Designing a minibinder against D-ribose pyranase

The site on D-ribose pyranase from Shouchella clausii poses a problem of mixed chemistry. Its strands expose a few hydrophobic side chains among polar and charged ones, with further charges on the nearby helices, so a binder has to cover nonpolar surface without leaving buried polar groups unpaired. The starting binder has 63 residues and meets the site with two helices and the loop between them. No measurements stand behind the structures or binding outcomes here; all are computed predictions.

Target sequence: MKKLGILNRDIARVLASLGHTDQIVIADCGLPIPSNVECIDLSIRLGVPNFVDVLTEVLADMEVELMMAATEVRTESPSIHQELENRQISIRYLPHDELKAETSKAKAIIRTGECAPYANVILRAGVIF

Starting binder: GSERERIEREFERAEAEYRAVMAELKARKRAGMDNDDPETRALYDEDWRLYRELNRLKALLAQ

The two are predicted to dock like this:
């Protein structure tokens, strides 16, 4: 059964197209966006929308089996780190440079207005059974 | 062909290993285990290897 849905049509379309192990990214306002990846830019101004609000809405509509985030978020943005840990989803931390390289494989990158450093997460789609 | 059948068997084995690793990672997360624990780090490394292998095999099967 479909949960109460995201109104953003580009996000809804991308989530509907995801297969098992496909990945999307939720990014802060500073993450470089690879030219080969669709960018859904939600940013309005610095801080708006924030990372946590966007993450919460996406996770309500997407089955996620793995998250990946930068190791640096643990020390540089501890409230973001805690929000990721609070989701109780398996999470791999890797150096920010390696995370950036992995984003080139994403189906889409959802860009937020988030200003906290390293507030980026790769979400890998799980199965709905 | 028999080459496609070989690739399909490889995919099935890799997918089974991937699901086992993901299930163990999920269990460890629910148990509150430290991500930096060496066994947990090894499982994440194995996930990375299997994830890449699955995507390679999917590409071959799509030809």

Each variant is compared with the parent sequence, the best design up to that point. Changes are always in the binder.

The first variant changes M to R at position 22, in helix 1, where methionine rests against target E65 and L66. This change within the binding region is predicted to disfavor binding. Arginine hydrogen-bonds to the E65 backbone but leaves L66, and hydrogen bonds to target S90 and I91 disappear elsewhere. A long, charged side chain may fit poorly beside the leucine.

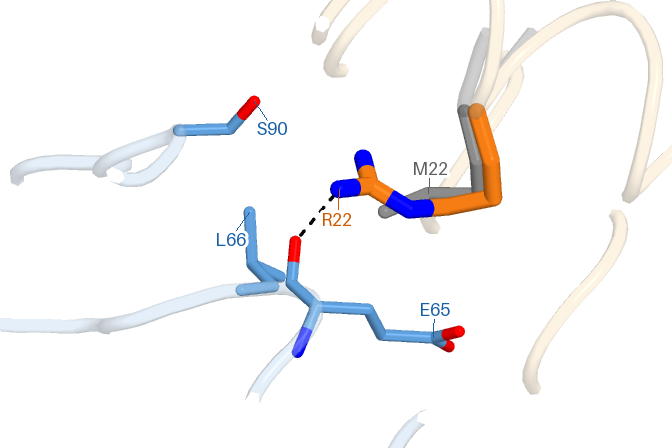
M to R at position 22, with the old side chain gray, the new one orange and target E65, L66 and S90 blue. Here and below, any dashes link polar atoms that lie close in one sampled model; the text goes by what most predictions agree on, which may be fewer bonds.

The next variant combines M to I at position 22 with Y to F at position 44. The methionine touches target E65 and L66, while the helix 2 tyrosine covers target L66, S90, I91 and R92 and hydrogen-bonds to the I91 backbone. The pair improves predicted affinity and becomes the parent sequence. Isoleucine touches E65, and phenylalanine lies against L66, I91 and R92, with a backbone hydrogen bond to R92. Nonpolar groups of these shapes may sit better on the strands, though neither change can be credited alone.

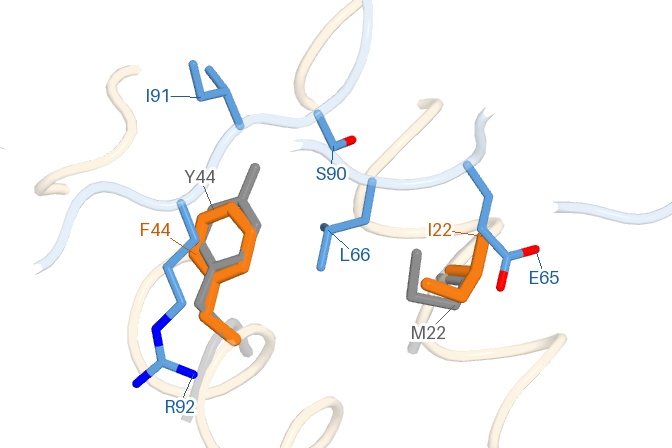
Y to F at position 44 and M to I at position 22, with target E65, L66, S90, I91 and R92.

K to R at position 29 replaces a helix 1 lysine that forms a salt bridge with target E85 and lies along Q88, I89 and S90. Modelled affinity decreases relative to the parent sequence. Arginine keeps the bridge and bonds to the E85 backbone, but loses Q88, and binder D45 loses its bridge to target R92. The broader side chain may follow this target loop less well.

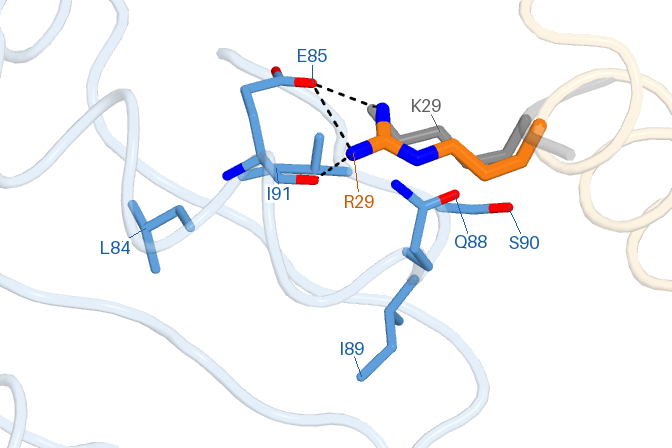
K to R at position 29, with target E85, Q88, I89 and S90.

E to A at position 5 comes with E to D at position 15, both in helix 1. The first glutamate has no lasting target contact, and the second hydrogen-bonds to target H20. The changes are expected to leave binding about as it is. The shorter aspartate only grazes H20, and salt bridges to target R74 and R92 lapse, suggesting that these interactions are dispensable.

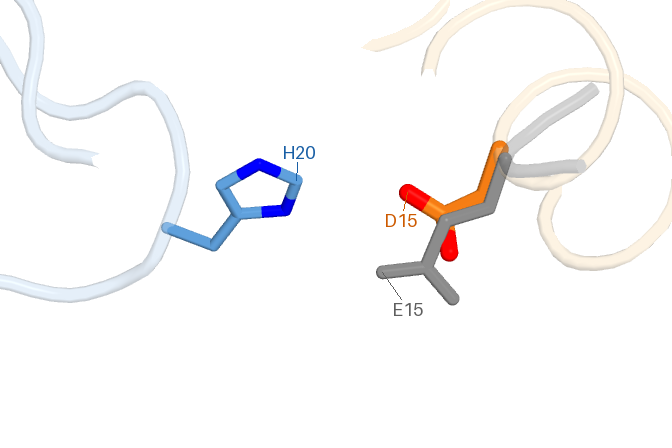
E to D at position 15, with target H20.

K to R at position 26 alters a helix 1 residue that just brushes target S90. Predicted binding is essentially preserved. A backbone hydrogen bond to S90 appears while binder D45 loses its bridge to target R92, and the parent sequence stays.

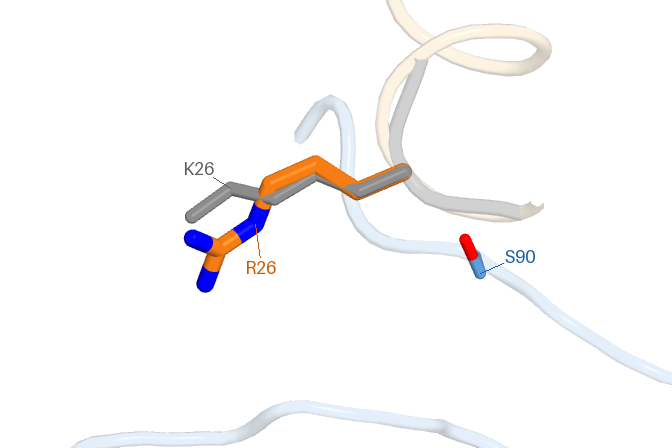
K to R at position 26, with target S90.

D to M at position 36 is paired with Y to I at position 51. The loop aspartate bridges to target R74, and the helix 2 tyrosine contacts target T21, Q23 and R124, hydrogen-bonding to Q23. Together they have a roughly neutral influence on computed binding. Methionine scarcely reaches R74, while isoleucine retains T21 and R124. New contacts, including a salt bridge from binder R52 to target E102, may offset the losses.

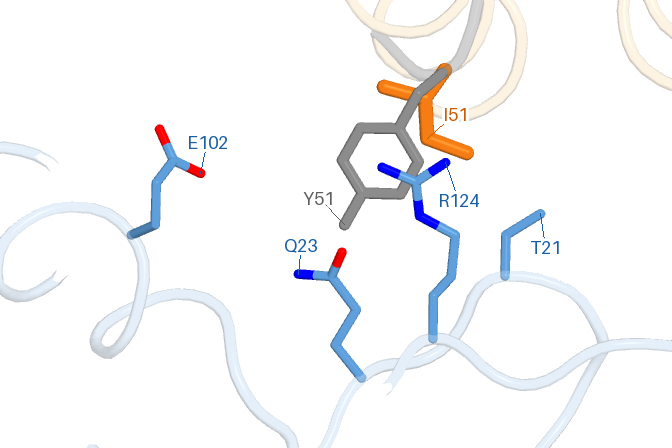
Y to I at position 51, with target T21, Q23, E102 and R124.

Another variant joins E to D at position 15 with Y to T at position 51, replacing the partners of target H20 and of T21, Q23 and R124. This greatly weakens predicted affinity. Aspartate again hardly meets H20, and threonine hydrogen-bonds to R124 but gives up the ring's packing. Since the aspartate was tolerated earlier, the small, polar threonine is the likelier cause.

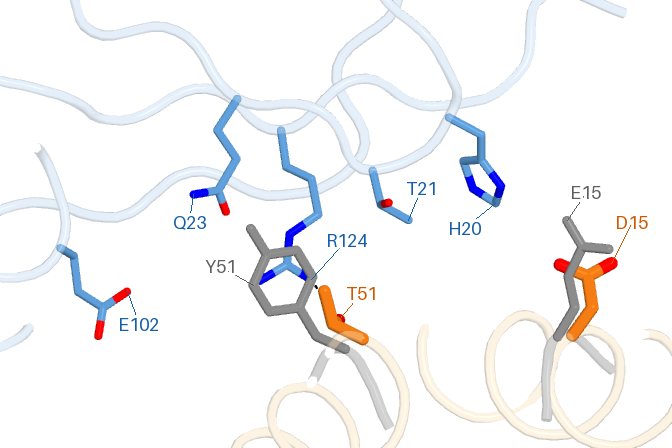
Y to T at position 51 and E to D at position 15, with target H20, T21, Q23 and R124.

D to N at position 36 and F to L at position 44 alter the bridge to target R74 and the ring over target L66, I91 and R92. Computed affinity falls below that of the parent sequence. Asparagine makes only faint contact with R74, and leucine keeps the backbone bond to R92 but packs against I91 alone. Other variants lose the R74 bridge without harm, which points toward reduced coverage at position 44.

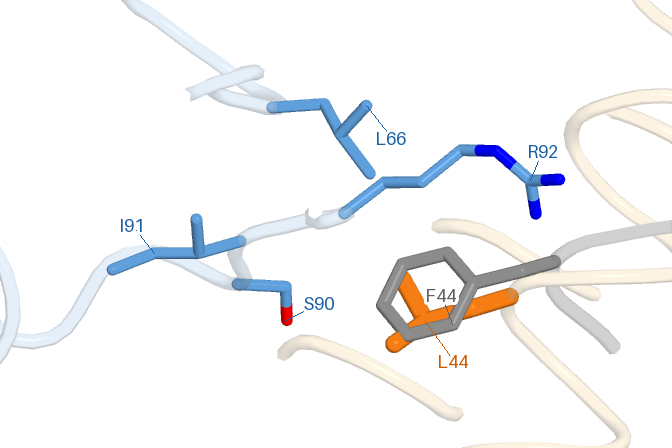
F to L at position 44, with target L66, S90, I91 and R92.

I to R at position 22 and F to W at position 44 replace the residues lying on target E65 and on L66, I91 and R92. The combination is expected to weaken binding severely. No reliable bound arrangement emerges, so contacts cannot explain the result. Arginine was already unfavorable here, and tryptophan may add crowding.

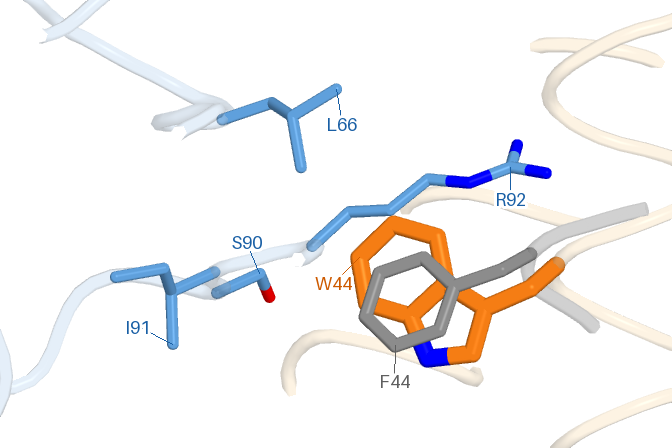
F to W at position 44, with target L66, S90, I91 and R92.

N to S at position 35 accompanies Y to W at position 51. The loop asparagine bonds to the backbone of target I91, and the tyrosine covers target T21, Q23 and R124. Predicted binding is enhanced, and both changes enter the parent sequence. Serine hydrogen-bonds to target R74. Tryptophan keeps the tyrosine's packing partners, reaches target K105 and bonds to the T21 backbone. Its larger ring plausibly suits the long side chains here, although serine may share the credit.

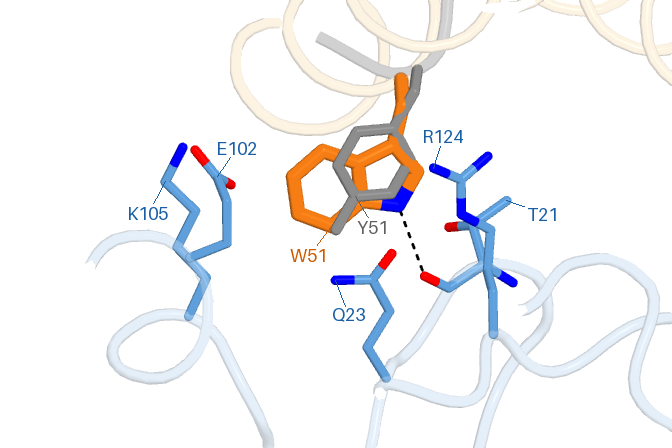
Y to W at position 51, with target T21, Q23, K105 and R124.

W to M at position 48 replaces a helix 2 ring resting on target E102. The change slightly favors binding in the model and is carried forward. Methionine touches the same residue, so the contacts do not explain the small gain.

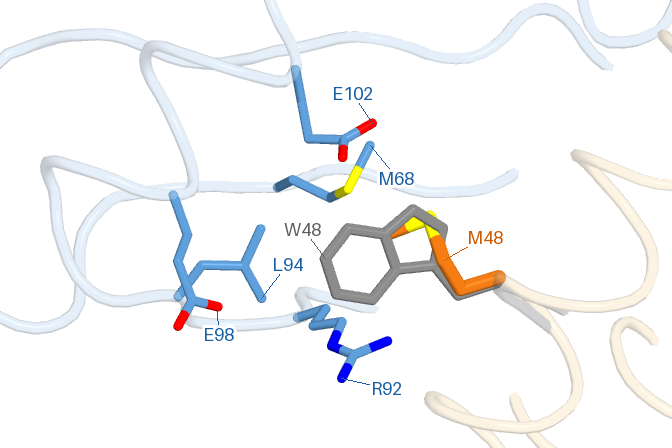
W to M at position 48, with target M68, R92 and E102.

D to E at position 36 lengthens the acid that pairs with target R74. This leaves predicted affinity much as it is, and aspartate stays. Glutamate keeps the bridge and lies against R74, but binder S35 loses its bond to that arginine, perhaps an even trade.

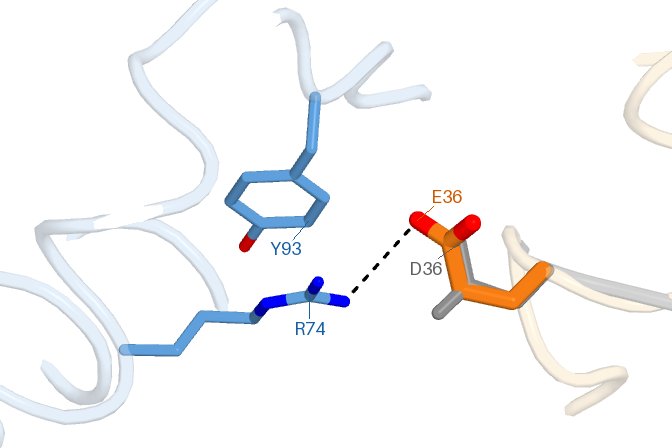
D to E at position 36, with target R74 and Y93.

K to M at position 29 and M to Y at position 48 replace the lysine spanning target E85, Q88, I89 and S90 and the methionine on target E102. Modelled affinity roughly matches the parent sequence, which is retained. The new methionine holds only Q88 and I89, while tyrosine hydrogen-bonds to target E102 and K105. Those bonds may compensate for lost salt bridges to E85 and, from binder R52, to E102.

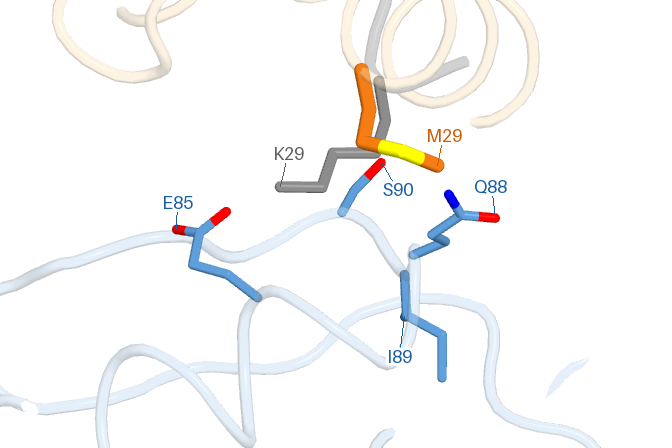
K to M at position 29, with target E85, Q88, I89 and S90.

K to H at position 29 and W to L at position 51 replace that same lysine and the ring covering target T21, Q23, K105 and R124. They are expected to weaken binding sharply. Histidine keeps the loop contacts without the E85 bridge, and leucine touches only T21. Lost coverage at position 51 probably matters, though the effects are not separated.

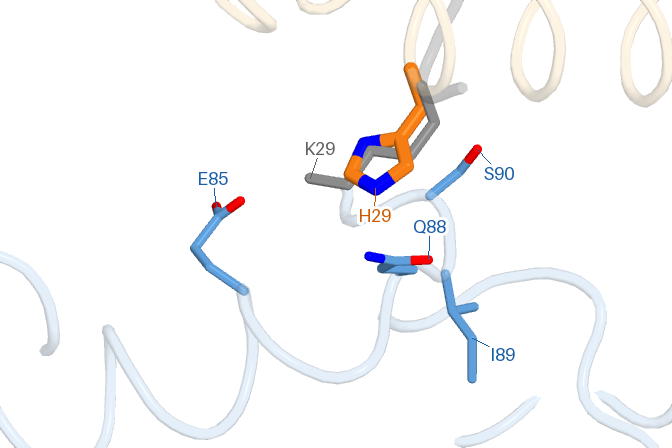
K to H at position 29, with target E85, Q88, I89 and S90.

Y to E at position 18 is combined with W to S at position 51. The helix 1 tyrosine contacts target H20, T21 and E65 and hydrogen-bonds to E65 and R124, while the tryptophan spans T21, Q23, K105 and R124. Predicted binding is greatly diminished. Glutamate bonds to H20 and bridges to R124, which serine hardly reaches. The new polar contacts apparently cannot replace the packing of the rings.

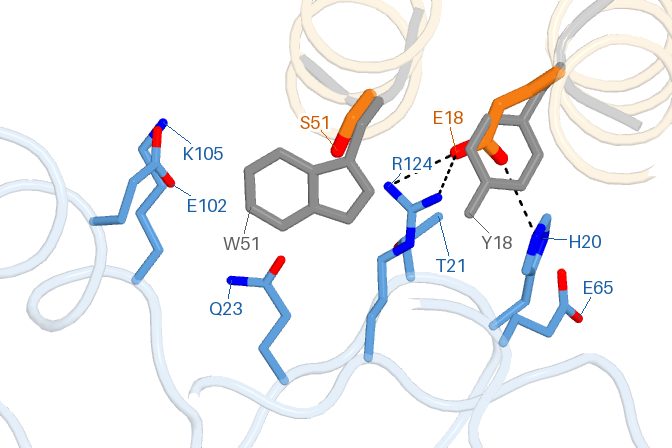
Y to E at position 18 and W to S at position 51, with target H20, T21, E65 and R124.

M to N at position 48 and R to W at position 52 alter helix 2, where methionine touches target E102 and arginine bridges to it, close to the like charge of target K105. The pair strongly disfavors computed binding. The binder cannot be placed with confidence, so any structural explanation remains uncertain.

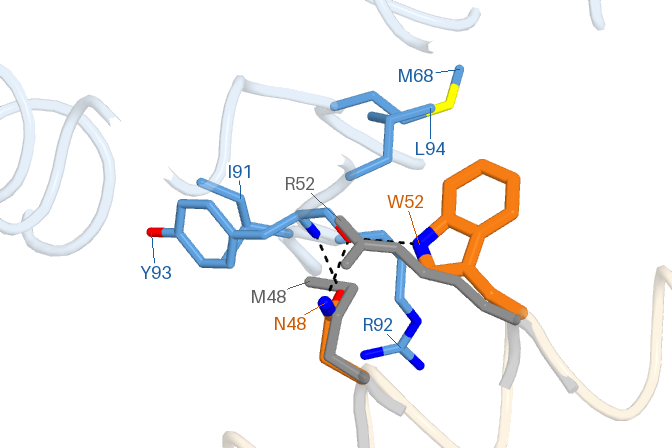
R to W at position 52 and M to N at position 48, with the old binder laid onto the new pose beside target M68, I91, R92, Y93 and L94.

The best design carries M to I at position 22, N to S at 35, Y to F at 44, W to M at 48 and Y to W at 51. It is predicted to bind far better than the start, with a confidently modelled interface.

Final binder: GSERERIEREFERAEAEYRAVIAELKARKRAGMDSDDPETRALFDEDMRLWRELNRLKALLAQ

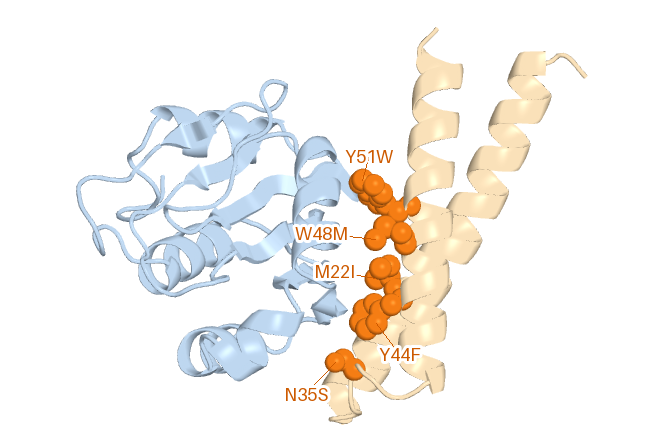
The final complex, with the target pale blue, the binder pale orange and side chains that differ from the start as orange spheres.

The predictions favor broad packing on the strands, surrounded by polar contacts. Binder F44 covers target L66 and S90 through R92, with nonpolar I22 against target E65, while binder W51 and Y18 cover the area around target T21 and R124. Among charged residues, binder K29, D47 and R52 pair with target E85, R124 and E102, respectively, although none of these bridges is shown to be essential. Methionine is slightly preferred to tryptophan at position 48, and position 36 appears tolerant. The predictions argue against arginine at 22 or 29 and, on the evidence of combined changes, against leucine or tryptophan at 44, leucine or small polar residues at 51, glutamate at 18, and asparagine at 48 with tryptophan at 52.